Mutating a minibinder against a DUF4085 family protein

The target is a DUF4085 family protein from Eubacteriales.

Target sequence: MKYFTSDLWIKINSCNRNERDLAEEQWDKNDSIYAAYFSEIKNKLPVNFLNTYFDCQGFHDYSIKDIYISNHEKQNDSPISLTINVGNHKNSFSIIYQGVKKYNIFIPSTSNWMNSNMLWGYTEFELLNDGLFKQNTLCDMDSEIEIVFRNVEVKNN

Starting binder sequence: MKSKNQTLKVPKEMTVEEIIEKVAKELGVSLEELRKHLRVVESKVYPYRGEPPQPITGKITEVDIKIIKNRDYIGVNVFYEVEEN

Here is the predicted structure of the unmutated complex.
Amino acid sequence: MKYFTSDLWIKINSCNRNERDLAEEQWDKNDSIYAAYFSEIKNKLPVNFLNTYFDCQGFHDYSIKDIYISNHEKQNDSPISLTINVGNHKNSFSIIYQGVKKYNIFIPSTSNWMNSNMLWGYTEFELLNDGLFKQNTLCDMDSEIEIVFRNVEVKNN
Amino acid sequence: MKSKNQTLKVPKEMTVEEIIEKVAKELGVSLEELRKHLRVVESKVYPYRGEPPQPITGKITEVDIKIIKNRDYIGVNVFYEVEEN
Repeated sequence: MKYFTSDLWIKINSCNRNERDLAEEQWDKNDSIYAAYFSEIKNKLPVNFLNTYFDCQGFHDYSIKDIYISNHEKQNDSPISLTINVGNHKNSFSIIYQGVKKYNIFIPSTSNWMNSNMLWGYTEFELLNDGLFKQNTLCDMDSEIEIVFRNVEVKNN
Repeated sequence: MKSKNQTLKVPKEMTVEEIIEKVAKELGVSLEELRKHLRVVESKVYPYRGEPPQPITGKITEVDIKIIKNRDYIGVNVFYEVEEN
């Protein structure tokens, strides 16, 4: 994460009011910078994904139900796809990443919250070379997901 | 004294009065103490949710009701102090 960092999100909940206020101010600055960047690159993402993504407020507060990886033999130069199944009280979706070149799923160890769903927090997209995208998603409980992919689609469940 | 906080989400349609009644019940604190420290603020950021809400045994220092644009809930932060062992 470059803009919506775990450190800033934690500090926004600090018991020190000055630390909270400074962190919220920095988050607002970072949000403005990211929004300008994303407006320049968003049209390179599939329109059906973008429509659902915006309609769902970027999947904010959707529960991550599961994450699984599929290997599609005899695909092009990257046969790996990754699926994230998400839902809330209204909607349920499968987010399917195709042509996956890298993924990293970080879940810090804690016994108190391991019995609850991981919630989708904030997402950053970055356009890379060769038609690839990078997604970083900050989740609650200090979890983070990184995916480098060629294409993404969303399906209603 | 050690400073702590807890975070709750409540439906967007809840009034401030309904919110403080819910918080009082869930956290085991008086309505009077909540009203004394209450603030309504606008924010772009949902409060970090660490642990599930638990009854409070300390002194409340600040209660923020956070109105967050583009969300169908309201965030509530309850800040409090507990004695150290």

All structures and binding effects described here are predicted by computation, not measured.

Step 1 makes Y48->F, R49->E and P52->W in the binder, and the predicted outcome against the starting design is a wash. F48 keeps the tyrosine's contact with target W9 but trades N13 and M141 for G121, C139 and D140. Where R49 only grazed the target, E49 gains a backbone hydrogen bond to target D61 while bringing two negative charges together, effects that may cancel. Position 52 stays clear of the target. The starting design remains the running best.

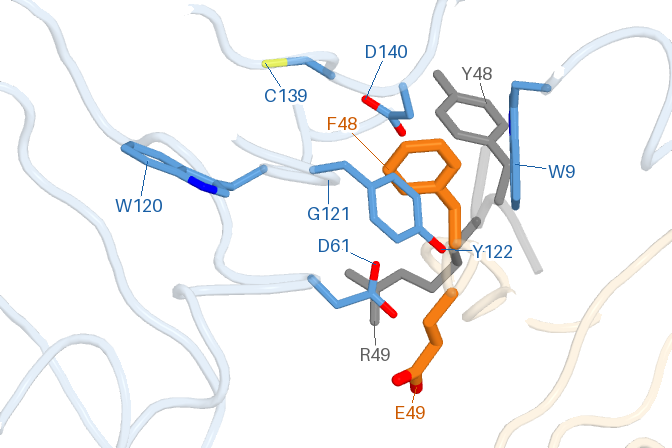
Y48->F and R49->E near target W9, D61 and D140, with the old binder laid onto the new pose, old side chains in gray, new ones in orange and target residues in blue. These views use one predicted model apiece and draw its polar contacts as dashes; only those that persist from model to model count as bonds in the text.

In step 2, there is reason to expect that Y48->F, D64->G and F79->M make binding weaker, and they are dropped. The variant has no reliable placement on the target. Since F48 was tolerated in step 1, suspicion falls on losing D64's salt bridge to target R20, or the F79 ring that lay against target C15 and R20.

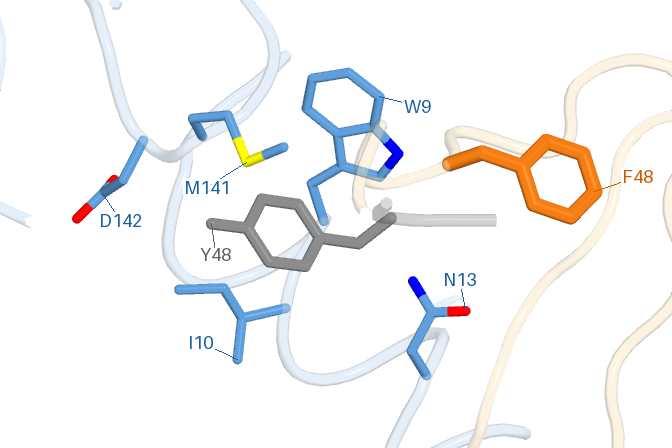
Y48->F near target W9, N13 and M141, with the variant laid onto the earlier pose.

Under N5->E, T7->L and K9->Y in step 3, predicted affinity hardly moves, and the running best stays. E5 loses the hydrogen bond to the backbone of target N13, and neither L7 nor Y9 holds a steady contact. Binder K9's salt bridge to target D61 disappears, but binder R49 forms one instead, which may compensate.

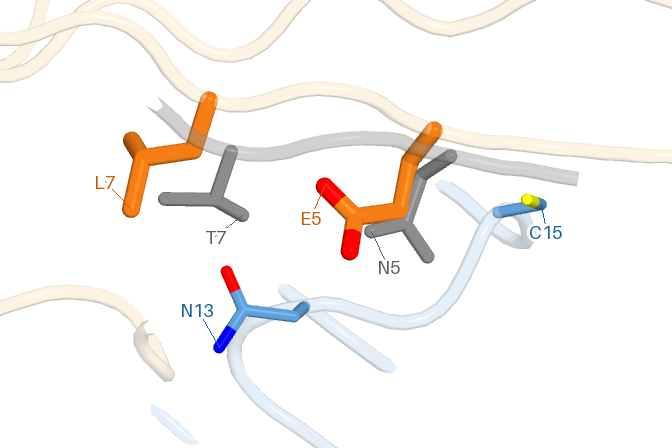
N5->E and T7->L near target N13 and C15.

Step 4 puts S43->T, Y48->P and F79->Y in the binder: likely a better binder than the running best. T43 retains a hydroxyl and its hydrogen bond to target E24. P48 keeps only the tyrosine's contact with target W9, though proline may steady the loop, and neighboring R49 now hydrogen-bonds to the backbone of target N117. Y79 still lies against target C15 and R20 and adds a hydrogen bond to R20. No mutation can be credited alone, and all three carry forward.

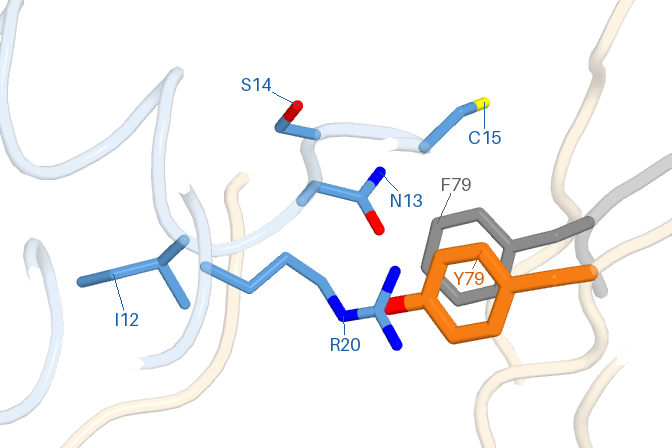
F79->Y beside target N13, C15 and R20.

After K4->T and R71->K in step 5, the binder likely binds much more loosely, and both are discarded. Its position on the target becomes uncertain. K4 only brushed target C15, while R71 rested against target H60. Lysine lacks arginine's flat guanidinium group, but these modest contacts do not explain so large a loss.

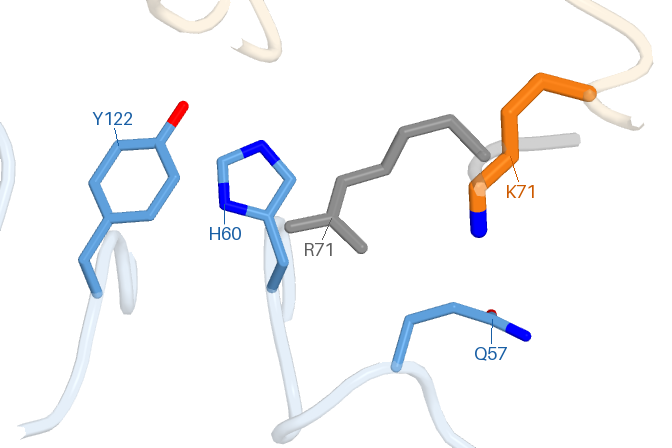
R71->K near target Q57, H60 and Y122.

The predicted outcome for E62->K and D64->P in step 6 is a large loss, with no dependable bound structure, so the running best stands. E62 formed salt bridges with target R17 and R20, and D64 with R20. Lysine plausibly turns attraction into repulsion, while proline removes the other acid and may distort its strand.

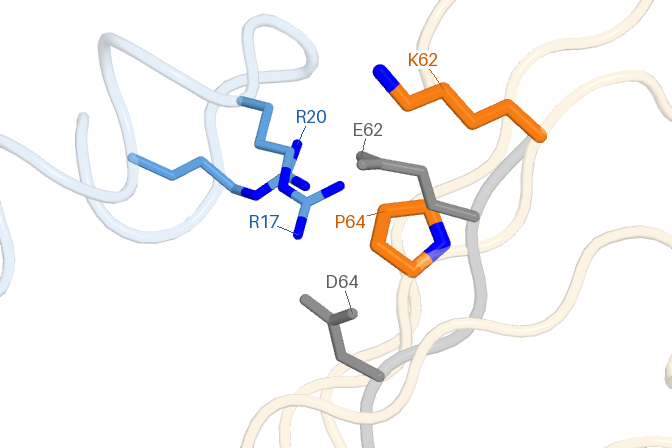
E62->K and D64->P facing target R17 and R20, with the variant laid onto the earlier pose.

In step 7, R39->Q, P47->I and E62->I are expected to make binding far weaker, and none is kept. No convincing complex emerges. R39 paired with target D21 despite lying near the like charges of R17 and R20, and P47 sat against target I12 and N13. Neither Q39 nor I62 can form a salt bridge, which may contribute.

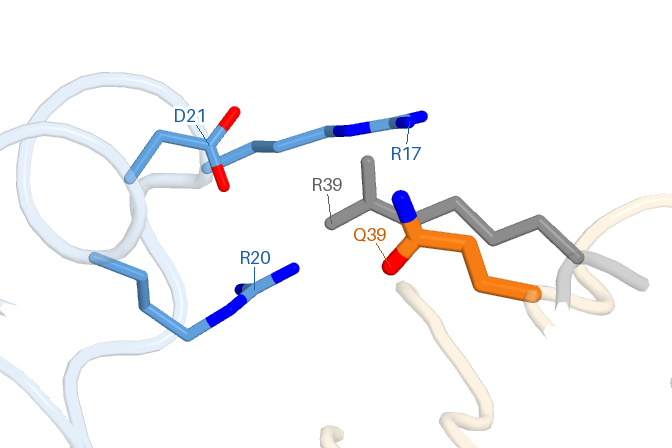
R39->Q near target R17, R20 and D21.

Under P47->L and E51->Y in step 8, predicted affinity moves downward, and both are dropped. L47 only skims target W9, N13 and H60, giving up proline's fit against I12 and N13. Y51 reaches target N112 and M141, where glutamate had no lasting contact, but apparently this cannot make up the difference.

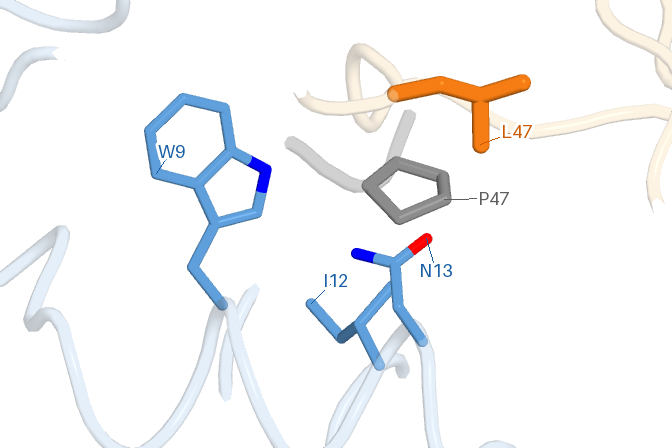
P47->L near target W9, I12 and N13.

Step 9 introduces V45->I and R71->Q: likely a poorer binder than the running best, which is retained. I45 still meets target I12 and W27 but exchanges Y122 for E24, and binder P47 loses target I12, suggesting that the extra bulk shifts the loop. Q71 makes only glancing contact with target H60, where arginine had rested.

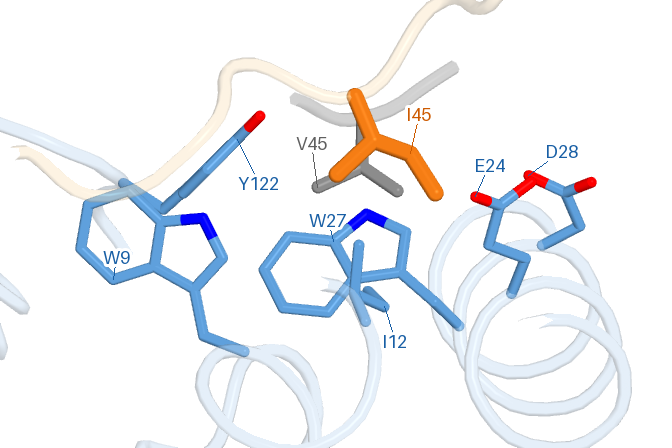
V45->I among target I12, E24, W27 and Y122.

After Y46->V and K66->R in step 10, the binder likely binds far more loosely, and the pair is rejected. How it would sit on the target is unresolved. Y46 made a backbone hydrogen bond to target W9, and K66 a salt bridge to target E24. Both could in principle survive these mutations, so the contacts leave the loss unexplained.

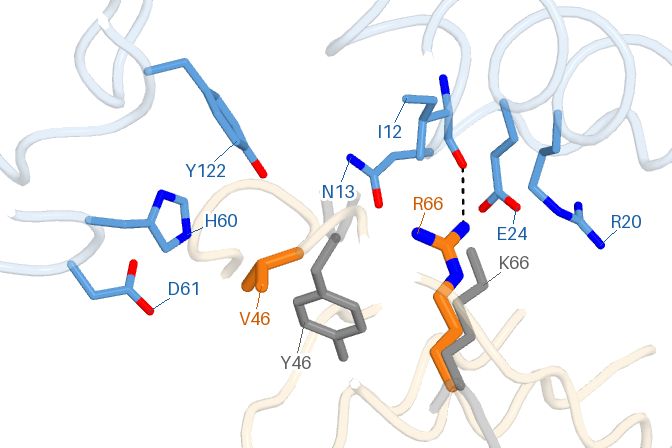
Y46->V and K66->R near target R20, E24, H60 and Y122.

Against the running best, the computed outcome for P48->G, E62->V and Y73->R in step 11 is a large loss, and all are discarded. The complex is again poorly defined. Glycine removes the ring that met target W9 and may loosen the loop, valine removes the charge facing target R17 and R20, and arginine replaces the tyrosine hydrogen-bonded to target H60.

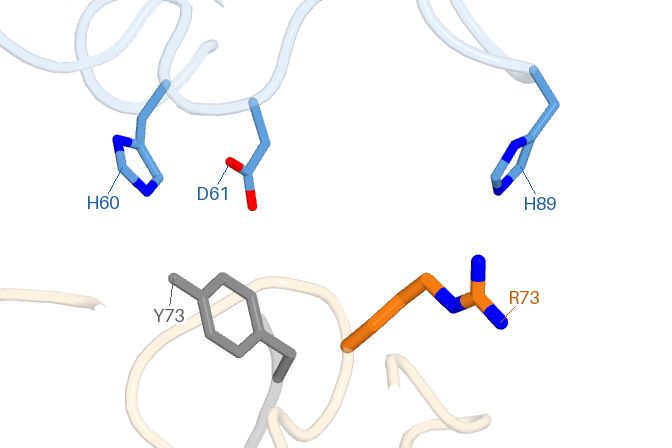
Y73->R near target H60, D61 and H89.

In step 12, there is reason to expect that T43->V, R49->Y and Y73->F make binding weaker, so the running best holds. V43 and F73 lack the hydroxyls that bonded to target E24 and H60, respectively. Y49 keeps target L119 and adds hydrogen bonds to D61 and D140, but gives up the salt bridge to D140 and the bond to N117's backbone. The new contacts seem not to repay those lost.

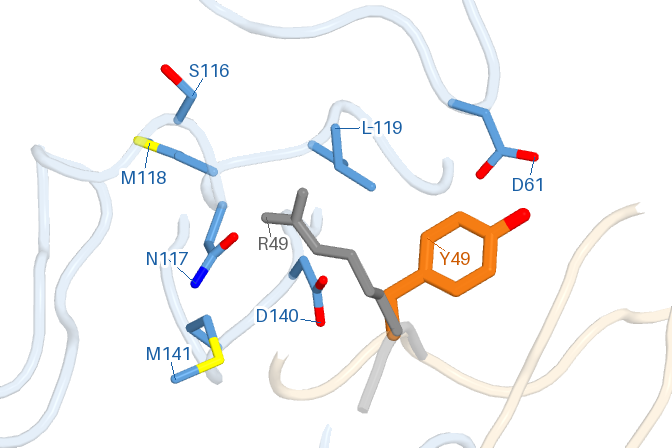
R49->Y near target D61, N117, L119 and D140.

Under V45->A and P47->V in step 13, modelled affinity falls, and neither is retained. A45 keeps target I12 and W27 but no longer reaches Y122. V47, like leucine before it, makes only faint contact. Binder Y46 and R49 also lose their hydrogen bonds to target W9 and N117, respectively, consistent with a displaced loop.

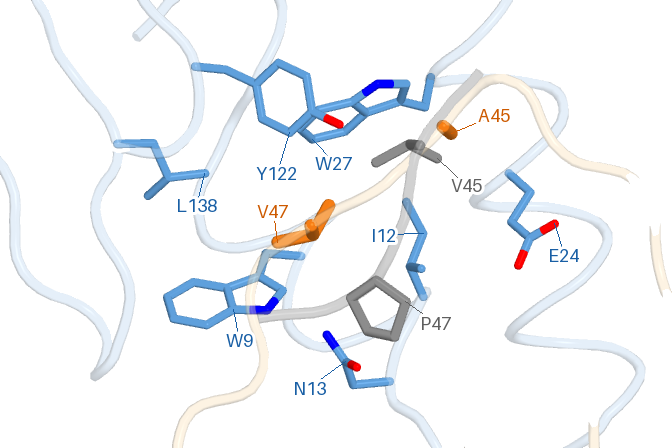
V45->A and P47->V near target I12, N13, W27 and Y122.

Step 14 places T7->E and Y80->H in the binder: likely a much better binder than the running best. T7 only grazed target N13, E7 sits near the like charge of target D61, and position 80 has no steady contact before or after. Elsewhere, binder K2 replaces S3 against target C15, and N5 and V45 settle against target N13 and E24, respectively. The contacts do not explain the size of the gain. Both mutations carry forward.

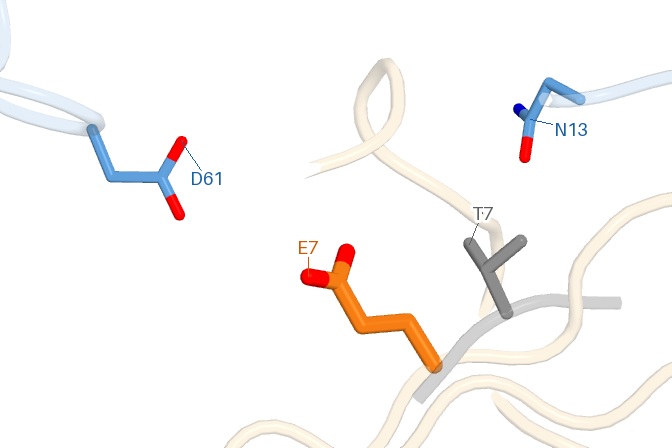
T7->E near target N13 and D61.

After S3->I, Y46->M and Y79->R in step 15, the binder likely binds far more loosely, and all are dropped. No trustworthy arrangement is found. S3 hardly met the target, but in the running best Y46 lies against target H60 and Y122, and Y79 against target N13 and R20, with a hydrogen bond to N13. Losing both rings and placing a positive charge beside R20 are plausible causes.

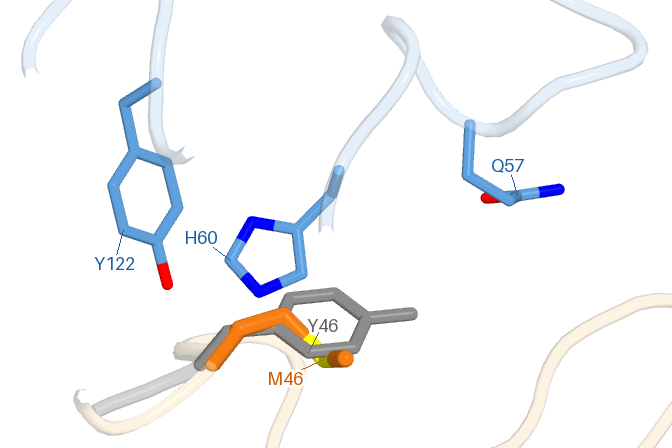
Y46->M near target Q57, H60 and Y122.

The predicted outcome for K4->R, R39->Y and V63->T in step 16 is a large loss, with an uncertain binding mode, and the running best is unchanged. K4 and V63 made only marginal contact, with target C15 and R17 respectively. Tyrosine cannot reproduce R39's salt bridge to target D21, the clearest interaction at stake.

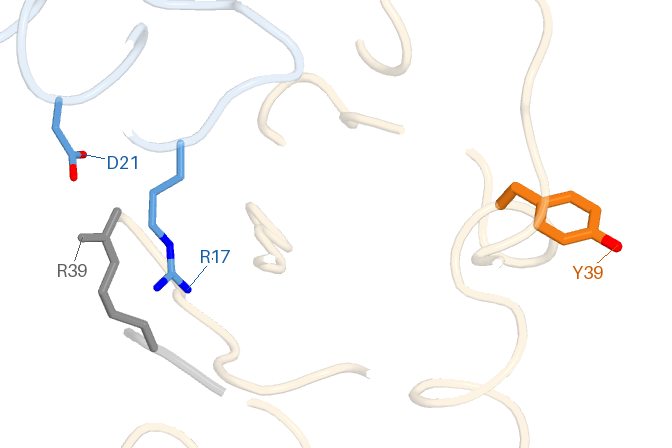
R39->Y near target R17 and D21, with the variant laid onto the earlier pose.

In step 17, R39->Y, D64->N and N70->V are expected to make binding far weaker, and none is kept. The variant finds no well-defined position. N70 lay against target Q57. Y39 again forfeits the pairing with target D21, and N64 keeps aspartate's shape without the charge that engaged target R17 and R20, suggesting that these salt bridges matter.

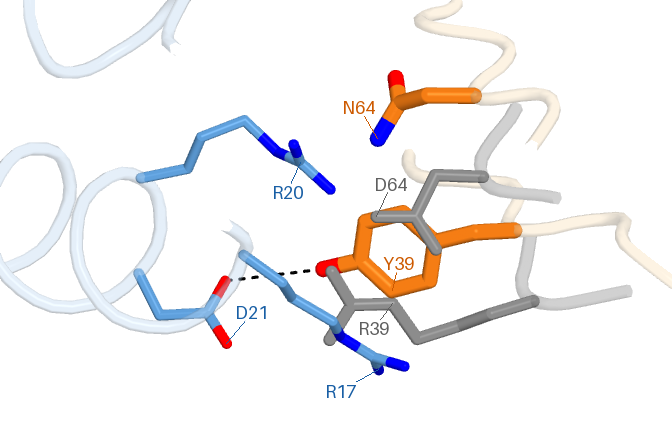
R39->Y and D64->N near target R17, R20 and D21.

The overall best is the step 14 design, carrying T7->E, S43->T, Y48->P, F79->Y and Y80->H. It has a confidently modelled interface and is predicted to bind far better than the start.

Final binder sequence: MKSKNQELKVPKEMTVEEIIEKVAKELGVSLEELRKHLRVVETKVYPPRGEPPQPITGKITEVDIKIIKNRDYIGVNVYHEVEEN

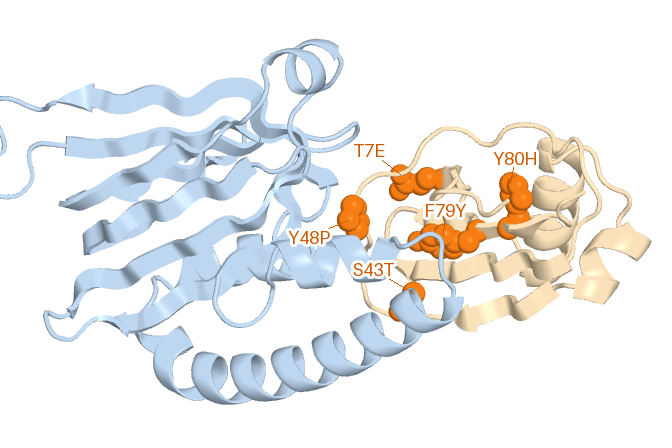
The final complex, with the target in pale blue, the binder in pale orange and side chains that differ from the start as orange spheres.

Although every step changes several residues at once, leaving individual roles as inferences, the predictions favor a binder that complements the target's charged helix. That means acids at binder positions 62 and 64 for target R17 and R20, R39 for target D21, and K66 and a small hydroxyl side chain at 43 for target E24. Tyrosine at 79 supplies both a ring and a hydrogen bond near target N13 and R20.

The predictions also favor a closely fitted binder loop: V45 against target I12 and W27, Y46 against H60 and Y122, proline at 47 and 48 near W9 and N13, and R49 reaching N117 and D140. They disfavor removing either acid, enlarging or shrinking V45, and replacing R39, Y46, P47 or R71, since every step that does so is predicted to weaken binding.